# Mutating a nanobody against an OmpR/PhoB-type domain

The target is an OmpR/PhoB-type domain-containing protein from Gammaproteobacteria.

Target sequence: MEFDQKSLVVKRDEQELILSPIGYKLLKILMERSPGVVSRQDVEREIWGDMLPDSDTLRSHMYNLRKVIDKPFDKSYLQTLPGIGYRLCDPDAAH

Starting nanobody, numbered sequentially: QVQLVESGGGLVQAGGSLRLSCGASGTSIGNLIMGWYRQASGKQRELVASILTSGTTNYADSVKGRFTISRDNAKNTVYLQMNSLKPEDTAVYYCKADRRYGSISFNYWGQGTQVTVSS

In silico complex, binder last:
Amino acid sequence: MEFDQKSLVVKRDEQELILSPIGYKLLKILMERSPGVVSRQDVEREIWGDMLPDSDTLRSHMYNLRKVIDKPFDKSYLQTLPGIGYRLCDPDAAH
Amino acid sequence: QVQLVESGGGLVQAGGSLRLSCGASGTSIGNLIMGWYRQASGKQRELVASILTSGTTNYADSVKGRFTISRDNAKNTVYLQMNSLKPEDTAVYYCKADRRYGSISFNYWGQGTQVTVSS
Repeated sequence: MEFDQKSLVVKRDEQELILSPIGYKLLKILMERSPGVVSRQDVEREIWGDMLPDSDTLRSHMYNLRKVIDKPFDKSYLQTLPGIGYRLCDPDAAH
Repeated sequence: QVQLVESGGGLVQAGGSLRLSCGASGTSIGNLIMGWYRQASGKQRELVASILTSGTTNYADSVKGRFTISRDNAKNTVYLQMNSLKPEDTAVYYCKADRRYGSISFNYWGQGTQVTVSS
């Protein structure tokens, strides 16, 4: 999966993916820190600053992001770590 | 925010030399794959040279032996030394930084610098 910051084009398996405005922000945060875990609080602060949304807002945006970037494909890059945060990781990459 | 700024472009006669610089801010280039691409008018952007985090370099066949990519992690800068320049080297030259993990690639581009080689 490739994300070009100049064109904002996201591709996976030669398919161009269209994200929501928040989806692009989420993907940028996760990809810049891949394969590391990003805490829920750090993601929320980076997107919404100190005006944190209700507890379900980030979850809903992550669900929508997964529906576009992972659900149509054979392997999942987006991981939810309950109580910890999120990670974008290629499960087949060497550590 | 991550920014890449190219410099060192200009007008030069065939057989001449130029050194391009790409200064990075907002990130360390030490863990990034760095590269130079070029785009001539009416053509697709093409890879010119790349340097891996390991220091391994790759070059397009058209520039081998004439161009050298190098990095200075302390200055957070990547260079392209261009020798024996030809009119066909005329293009806009772009710096690219690529953070890659497995099949996941996240990249940044500079705005480009014009290189014009006159005969």

All structures and effects on binding here are computed, and none has been tested experimentally.

## Mutant 1

Q: What does changing the nanobody's CDR3 tyrosine 101 to lysine do?

A: It comes out behind in the prediction. Tyr101 lies against the target's Pro35 and Ala93 and hydrogen-bonds to His95. The lysine mutant cannot be placed reliably, perhaps because a charged chain suits this partly nonpolar patch poorly.

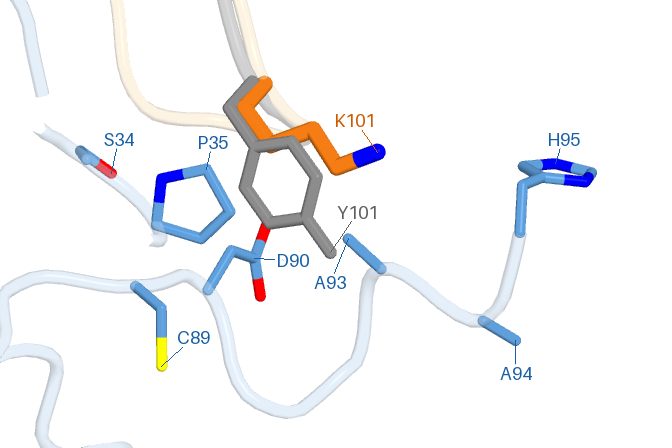
Tyrosine 101 to lysine near Pro35, Ala93 and His95, with the old side chain gray, the new orange and target residues blue. Dashes in these pictures mark polar contacts in a single prediction; some don't hold up in repeat predictions, and the text doesn't count them.

## Mutant 2

Q: How does CDR3 isoleucine 104 to leucine fare?

A: Leucine comes out ahead in the prediction and is kept. Both isomers nestle against the target's Tyr77, Leu88, Cys89 and Asp90, but leucine trades Met31 for Met1, and the nanobody's Tyr101 now reaches Asp90. Branching farther from the backbone may fit this largely hydrophobic site better.

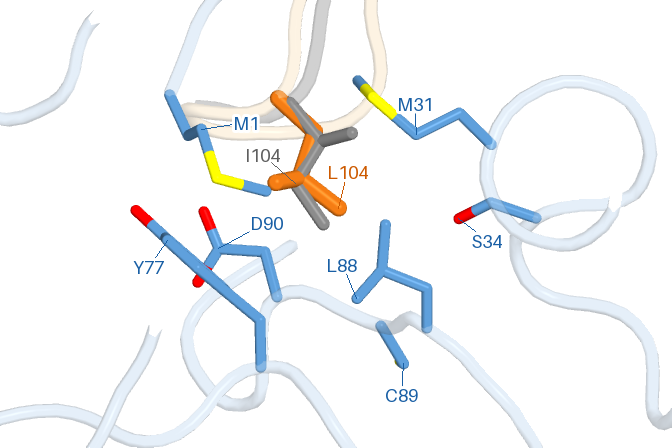
Isoleucine 104 to leucine among target Met1, Met31, Tyr77 and Leu88.

## Mutant 3

Q: What about arginine 99 to isoleucine, also in CDR3?

A: The prediction puts it behind the best design so far. Arg99 hydrogen-bonds to the target backbone at Glu32 and Ser34, where a helix ends. Isoleucine, short and nonpolar, makes no lasting contact, and a new bond from the nanobody's Ser103 to target Tyr77 apparently cannot compensate.

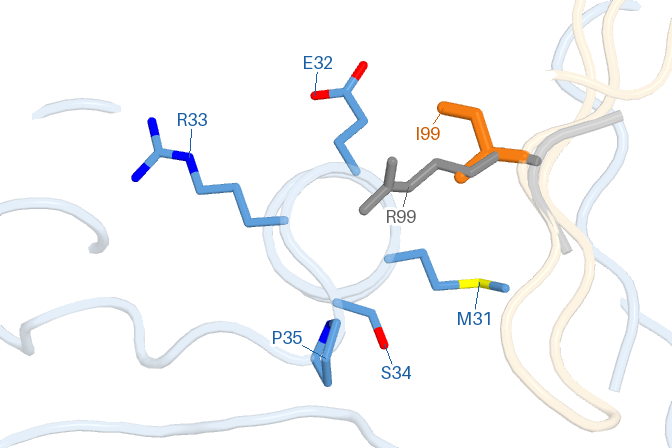
Arginine 99 to isoleucine beside target Glu32 and Ser34.

## Mutant 4

Q: And arginine 99 to tyrosine?

A: This falls far behind in the prediction. No dependable binding arrangement emerges. A single hydroxyl on a rigid ring probably cannot replace arginine's several hydrogen-bond donors.

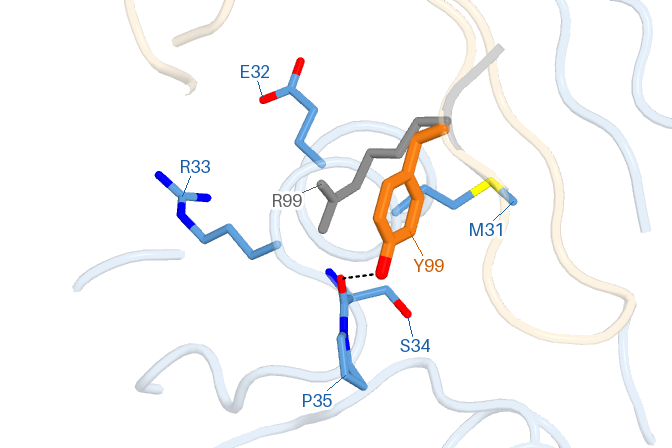
Arginine 99 to tyrosine near target Glu32 and Ser34.

## Mutant 5

Q: What follows from CDR3 serine 105 to phenylalanine?

A: The mutant comes out behind in the prediction. Either residue pairs its backbone with the target's Met1 and Phe3, as neighboring strands do, and touches Glu2. The nanobody's Tyr108 even gains contact with target Glu32, so the contacts leave the loss unexplained.

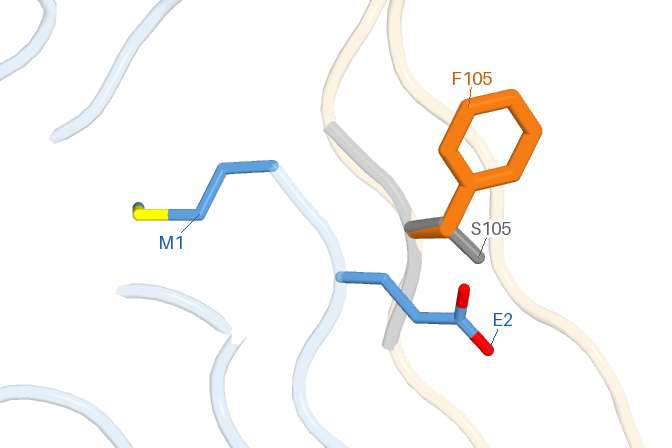
Serine 105 to phenylalanine beside target Met1 and Glu2.

## Mutant 6

Q: Where does CDR3 asparagine 107 to glutamine land?

A: Ahead in the prediction, so it joins Leu104 in the best design so far. Glutamine keeps the backbone bonds to the target's Phe3 and Gln5 but gives up asparagine's hydrogen bond to Glu2 and contact with Asp4. Those losses don't explain a gain, though glutamine's greater preference for strands might.

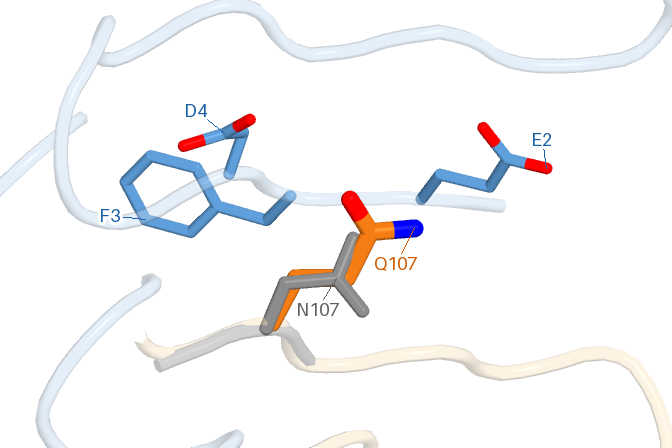
Asparagine 107 to glutamine along target Glu2, Phe3 and Asp4.

## Mutant 7

Q: What happens with serine 105 to lysine?

A: In the prediction it trails far behind. The backbone pairing survives, lysine adds a salt bridge to the target's Glu2, and the nanobody's Arg45, Gln107 and Tyr108 gain contacts. None of this accounts for the drop, a reminder that extra contacts need not improve a design.

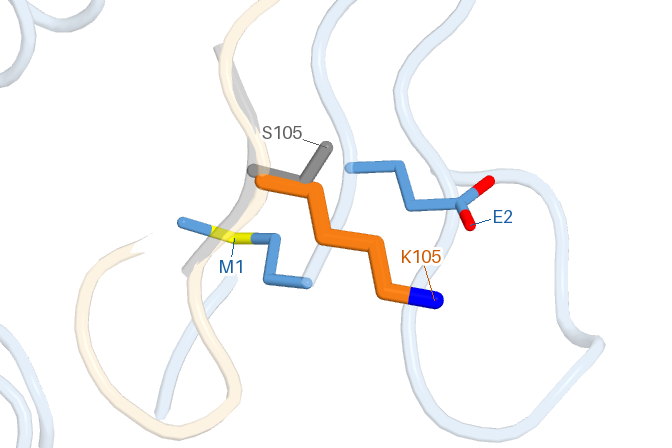
Serine 105 to lysine next to target Met1 and Glu2.

## Mutant 8

Q: How does CDR3 tyrosine 108 to phenylalanine compare?

A: It comes out behind in the prediction. Both rings rest on the target's Gln5. The missing hydroxyl may matter because it bonds to target Glu32 in the starting design, although that bond is absent from the best design so far.

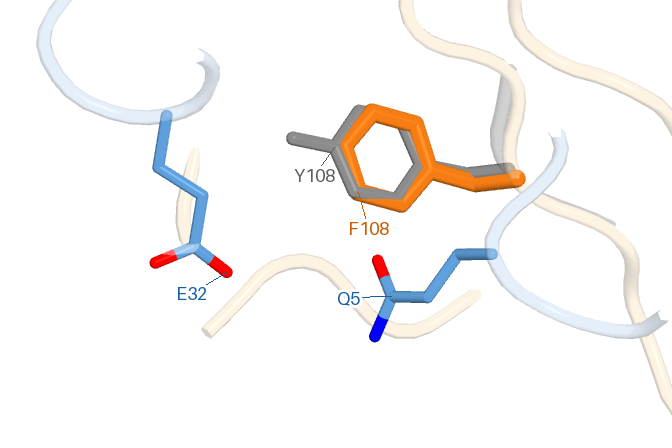
Tyrosine 108 to phenylalanine near target Gln5 and Glu32.

## Mutant 9

Q: What does CDR3 glycine 102 to arginine bring?

A: The prediction leaves it far behind. Glycine only grazes the target's Asp90 and Ala93, whereas arginine presses against them. The nanobody's neighboring Ser103 loses its backbone bond to Asp90 and gains a bond to target Tyr77, suggesting that the bulk shifts the loop.

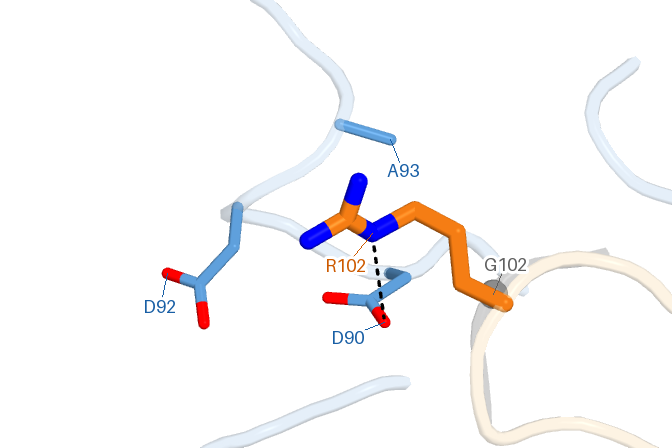
Glycine 102 to arginine by target Asp90 and Ala93.

## Mutant 10

Q: What of serine 105 to tyrosine?

A: Tyrosine ends up far behind in the prediction. Serine's pairing with the target's Met1 and Phe3 gives way to an uncertain placement. Three larger residues have now lost here, which suggests that a small side chain is preferred.

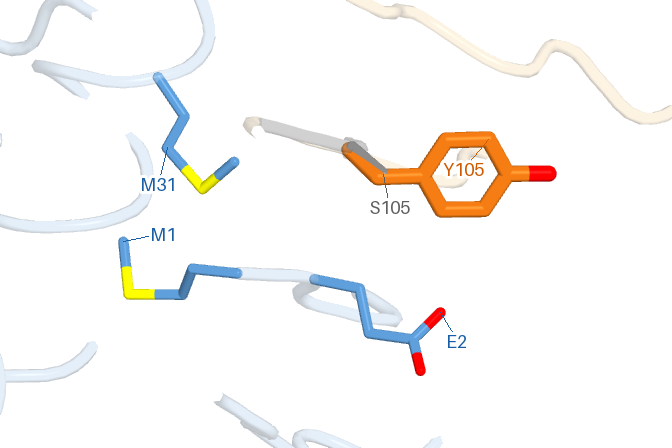
Serine 105 to tyrosine near target Met1, Glu2 and Met31.

## Mutant 11

Q: What is the effect of CDR3 serine 103 to glycine?

A: The two come out about level in the prediction, and serine stays. Glycine retains the backbone bonds to the target's Met1 and Asp90. The hydroxyl's bond to Asp90 disappears, as does the nanobody Arg99's bond to target Glu32. The backbone seems to do most of this position's work.

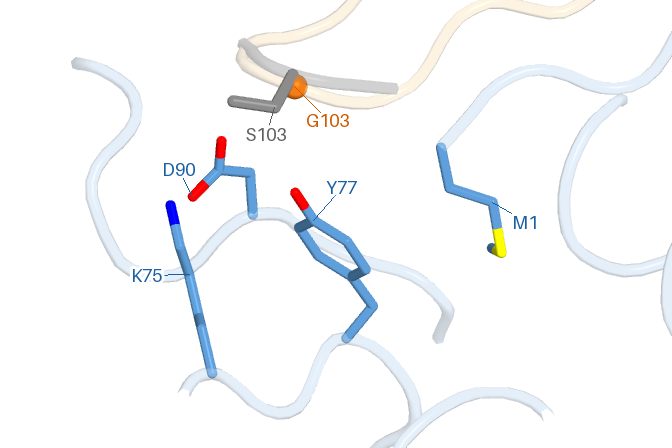
Serine 103 to glycine near target Met1 and Asp90.

## Mutant 12

Q: How about leucine 104 to threonine?

A: It comes out far behind in the prediction. Leucine sits among the target's Met1, Tyr77, Leu88 and Cys89, while the threonine mutant finds no trustworthy position. A smaller, polar side chain probably leaves this greasy site underfilled.

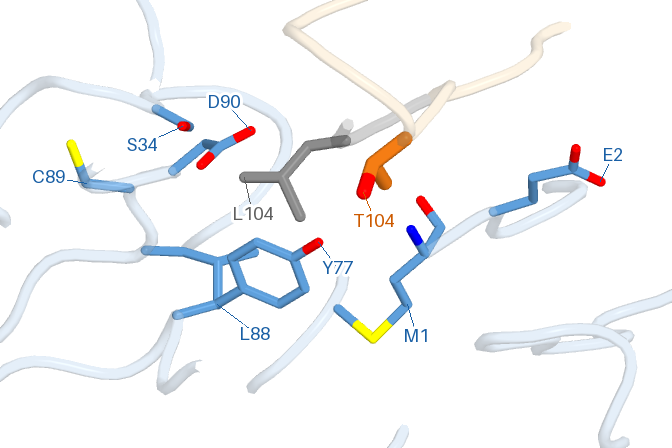
Leucine 104 to threonine, overlaid on the earlier design's pose, near target Met1, Tyr77 and Leu88.

## Mutant 13

Q: What results from glutamine 107 to glutamate?

A: Glutamate drops far behind in the prediction. The backbone bonds to the target's Phe3 and Gln5 persist, but a negative charge now sits close to its Asp4. Since the two side chains are nearly the same shape, repulsion is the likely cause.

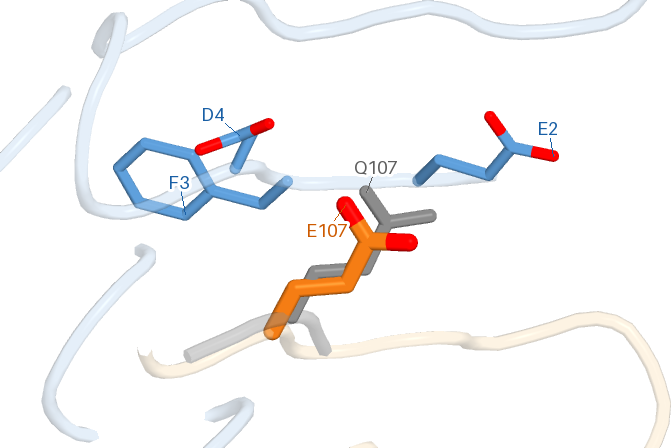
Glutamine 107 to glutamate beside target Glu2 and Asp4.

## Mutant 14

Q: What if arginine 99 to threonine, serine 105 to asparagine and glutamine 107 to lysine come together?

A: The trio comes out far behind in the prediction. The original residues bond to the target backbone at Met31, Glu32 and Ser34 and along Met1 to Gln5, but the mutant's placement is unresolved. No single mutation can be blamed, though earlier replacements at 99 and 105 also lost.

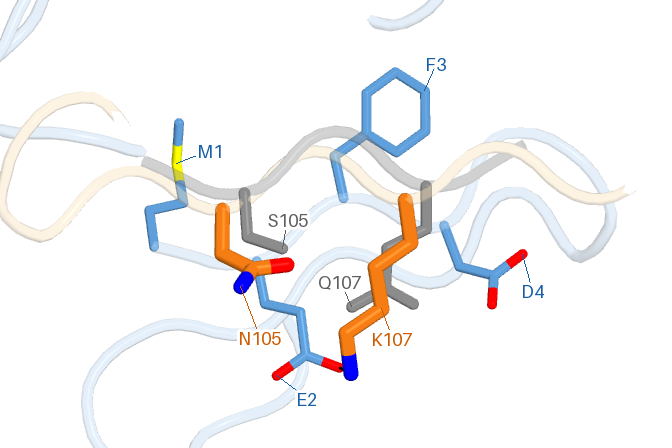
Glutamine 107 to lysine and serine 105 to asparagine along target Met1 to Asp4.

## Mutant 15

Q: What if threonine 56 to glycine in CDR2 accompanies tyrosine 101 to isoleucine and phenylalanine 106 to isoleucine in CDR3?

A: Together they come out far ahead in the prediction, and all are kept. Position 56 has no lasting target contact either way. Ile101 merely brushes the target's Ser34, Pro35 and Asp90, where tyrosine leaned on Pro35, Cys89, Asp90 and Ala93.

Phe106 by now touches only target Met31, while Ile106 also reaches Gln5 and Lys28. The nanobody's Arg99 loses its bond to Glu32. A better fit at 106 is plausible, but the credit cannot be divided.

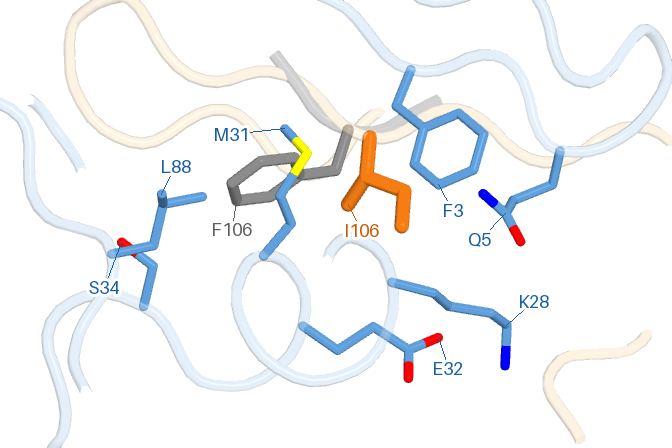
Phenylalanine 106 to isoleucine among target Gln5, Lys28 and Met31.

## Mutant 16

Q: What comes of serine 28 to threonine in CDR1, with isoleucine 101 to valine and isoleucine 106 to leucine?

A: The prediction is roughly a tie, so none is adopted. Position 28 still makes no steady contact, and Val101 skims the same target residues as isoleucine. Leu106 keeps the target's Gln5 and Met31, trading Lys28 for Phe3 and Glu32, while the nanobody's Arg99 regains its Glu32 bond. These similar side chains appear tolerated, at least together.

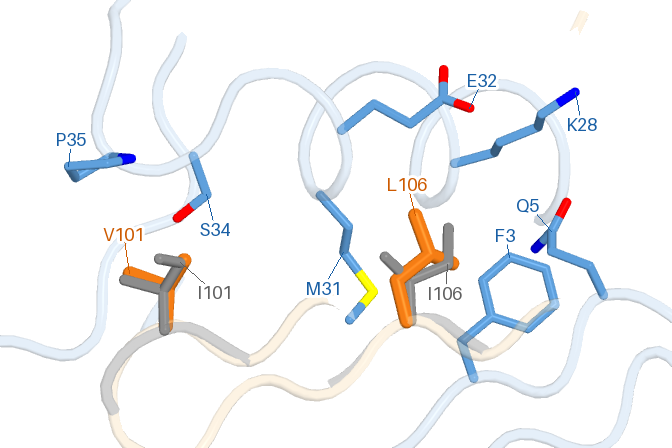
Isoleucine 106 to leucine and isoleucine 101 to valine near target Phe3, Met31, Glu32 and Pro35.

## What the target wants

The best design overall is mutant 15, carrying Gly56, Ile101, Leu104, Ile106 and Gln107. It comes out far ahead of the start in the prediction, with a confidently modeled interface.

Final sequence: QVQLVESGGGLVQAGGSLRLSCGASGTSIGNLIMGWYRQASGKQRELVASILTSGGTNYADSVKGRFTISRDNAKNTVYLQMNSLKPEDTAVYYCKADRRIGSLSIQYWGQGTQVTVSS

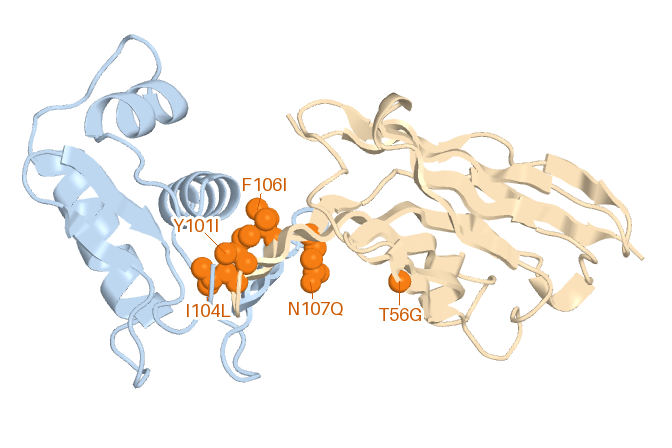
The final complex, with the target pale blue, the nanobody pale orange and side chains that differ from the start as orange spheres.

The predictions favor a CDR3 whose backbone at 103, 105 and 107 pairs with the target's Met1, Phe3 and Gln5. Along it, they prefer serine or glycine at 103, small serine at 105 and neutral glutamine at 107. Hydrophobic side chains sit between these: leucine at 104 against the target's Met1, Tyr77 and Leu88, and isoleucine or leucine at 106 against its Met31, the latter two tested only alongside other mutations.

Around this core, they favor Arg99 reaching the target backbone at Met31 and Ser34, glycine at 102, and Tyr108 beside the target's Gln5 and Glu32. Framework Trp109, never varied, bonds to target Asp4.

They argue against replacing Arg99, adding bulk at 102 or 105, and placing lysine at 101, a small polar residue at 104 or a negative charge at 107.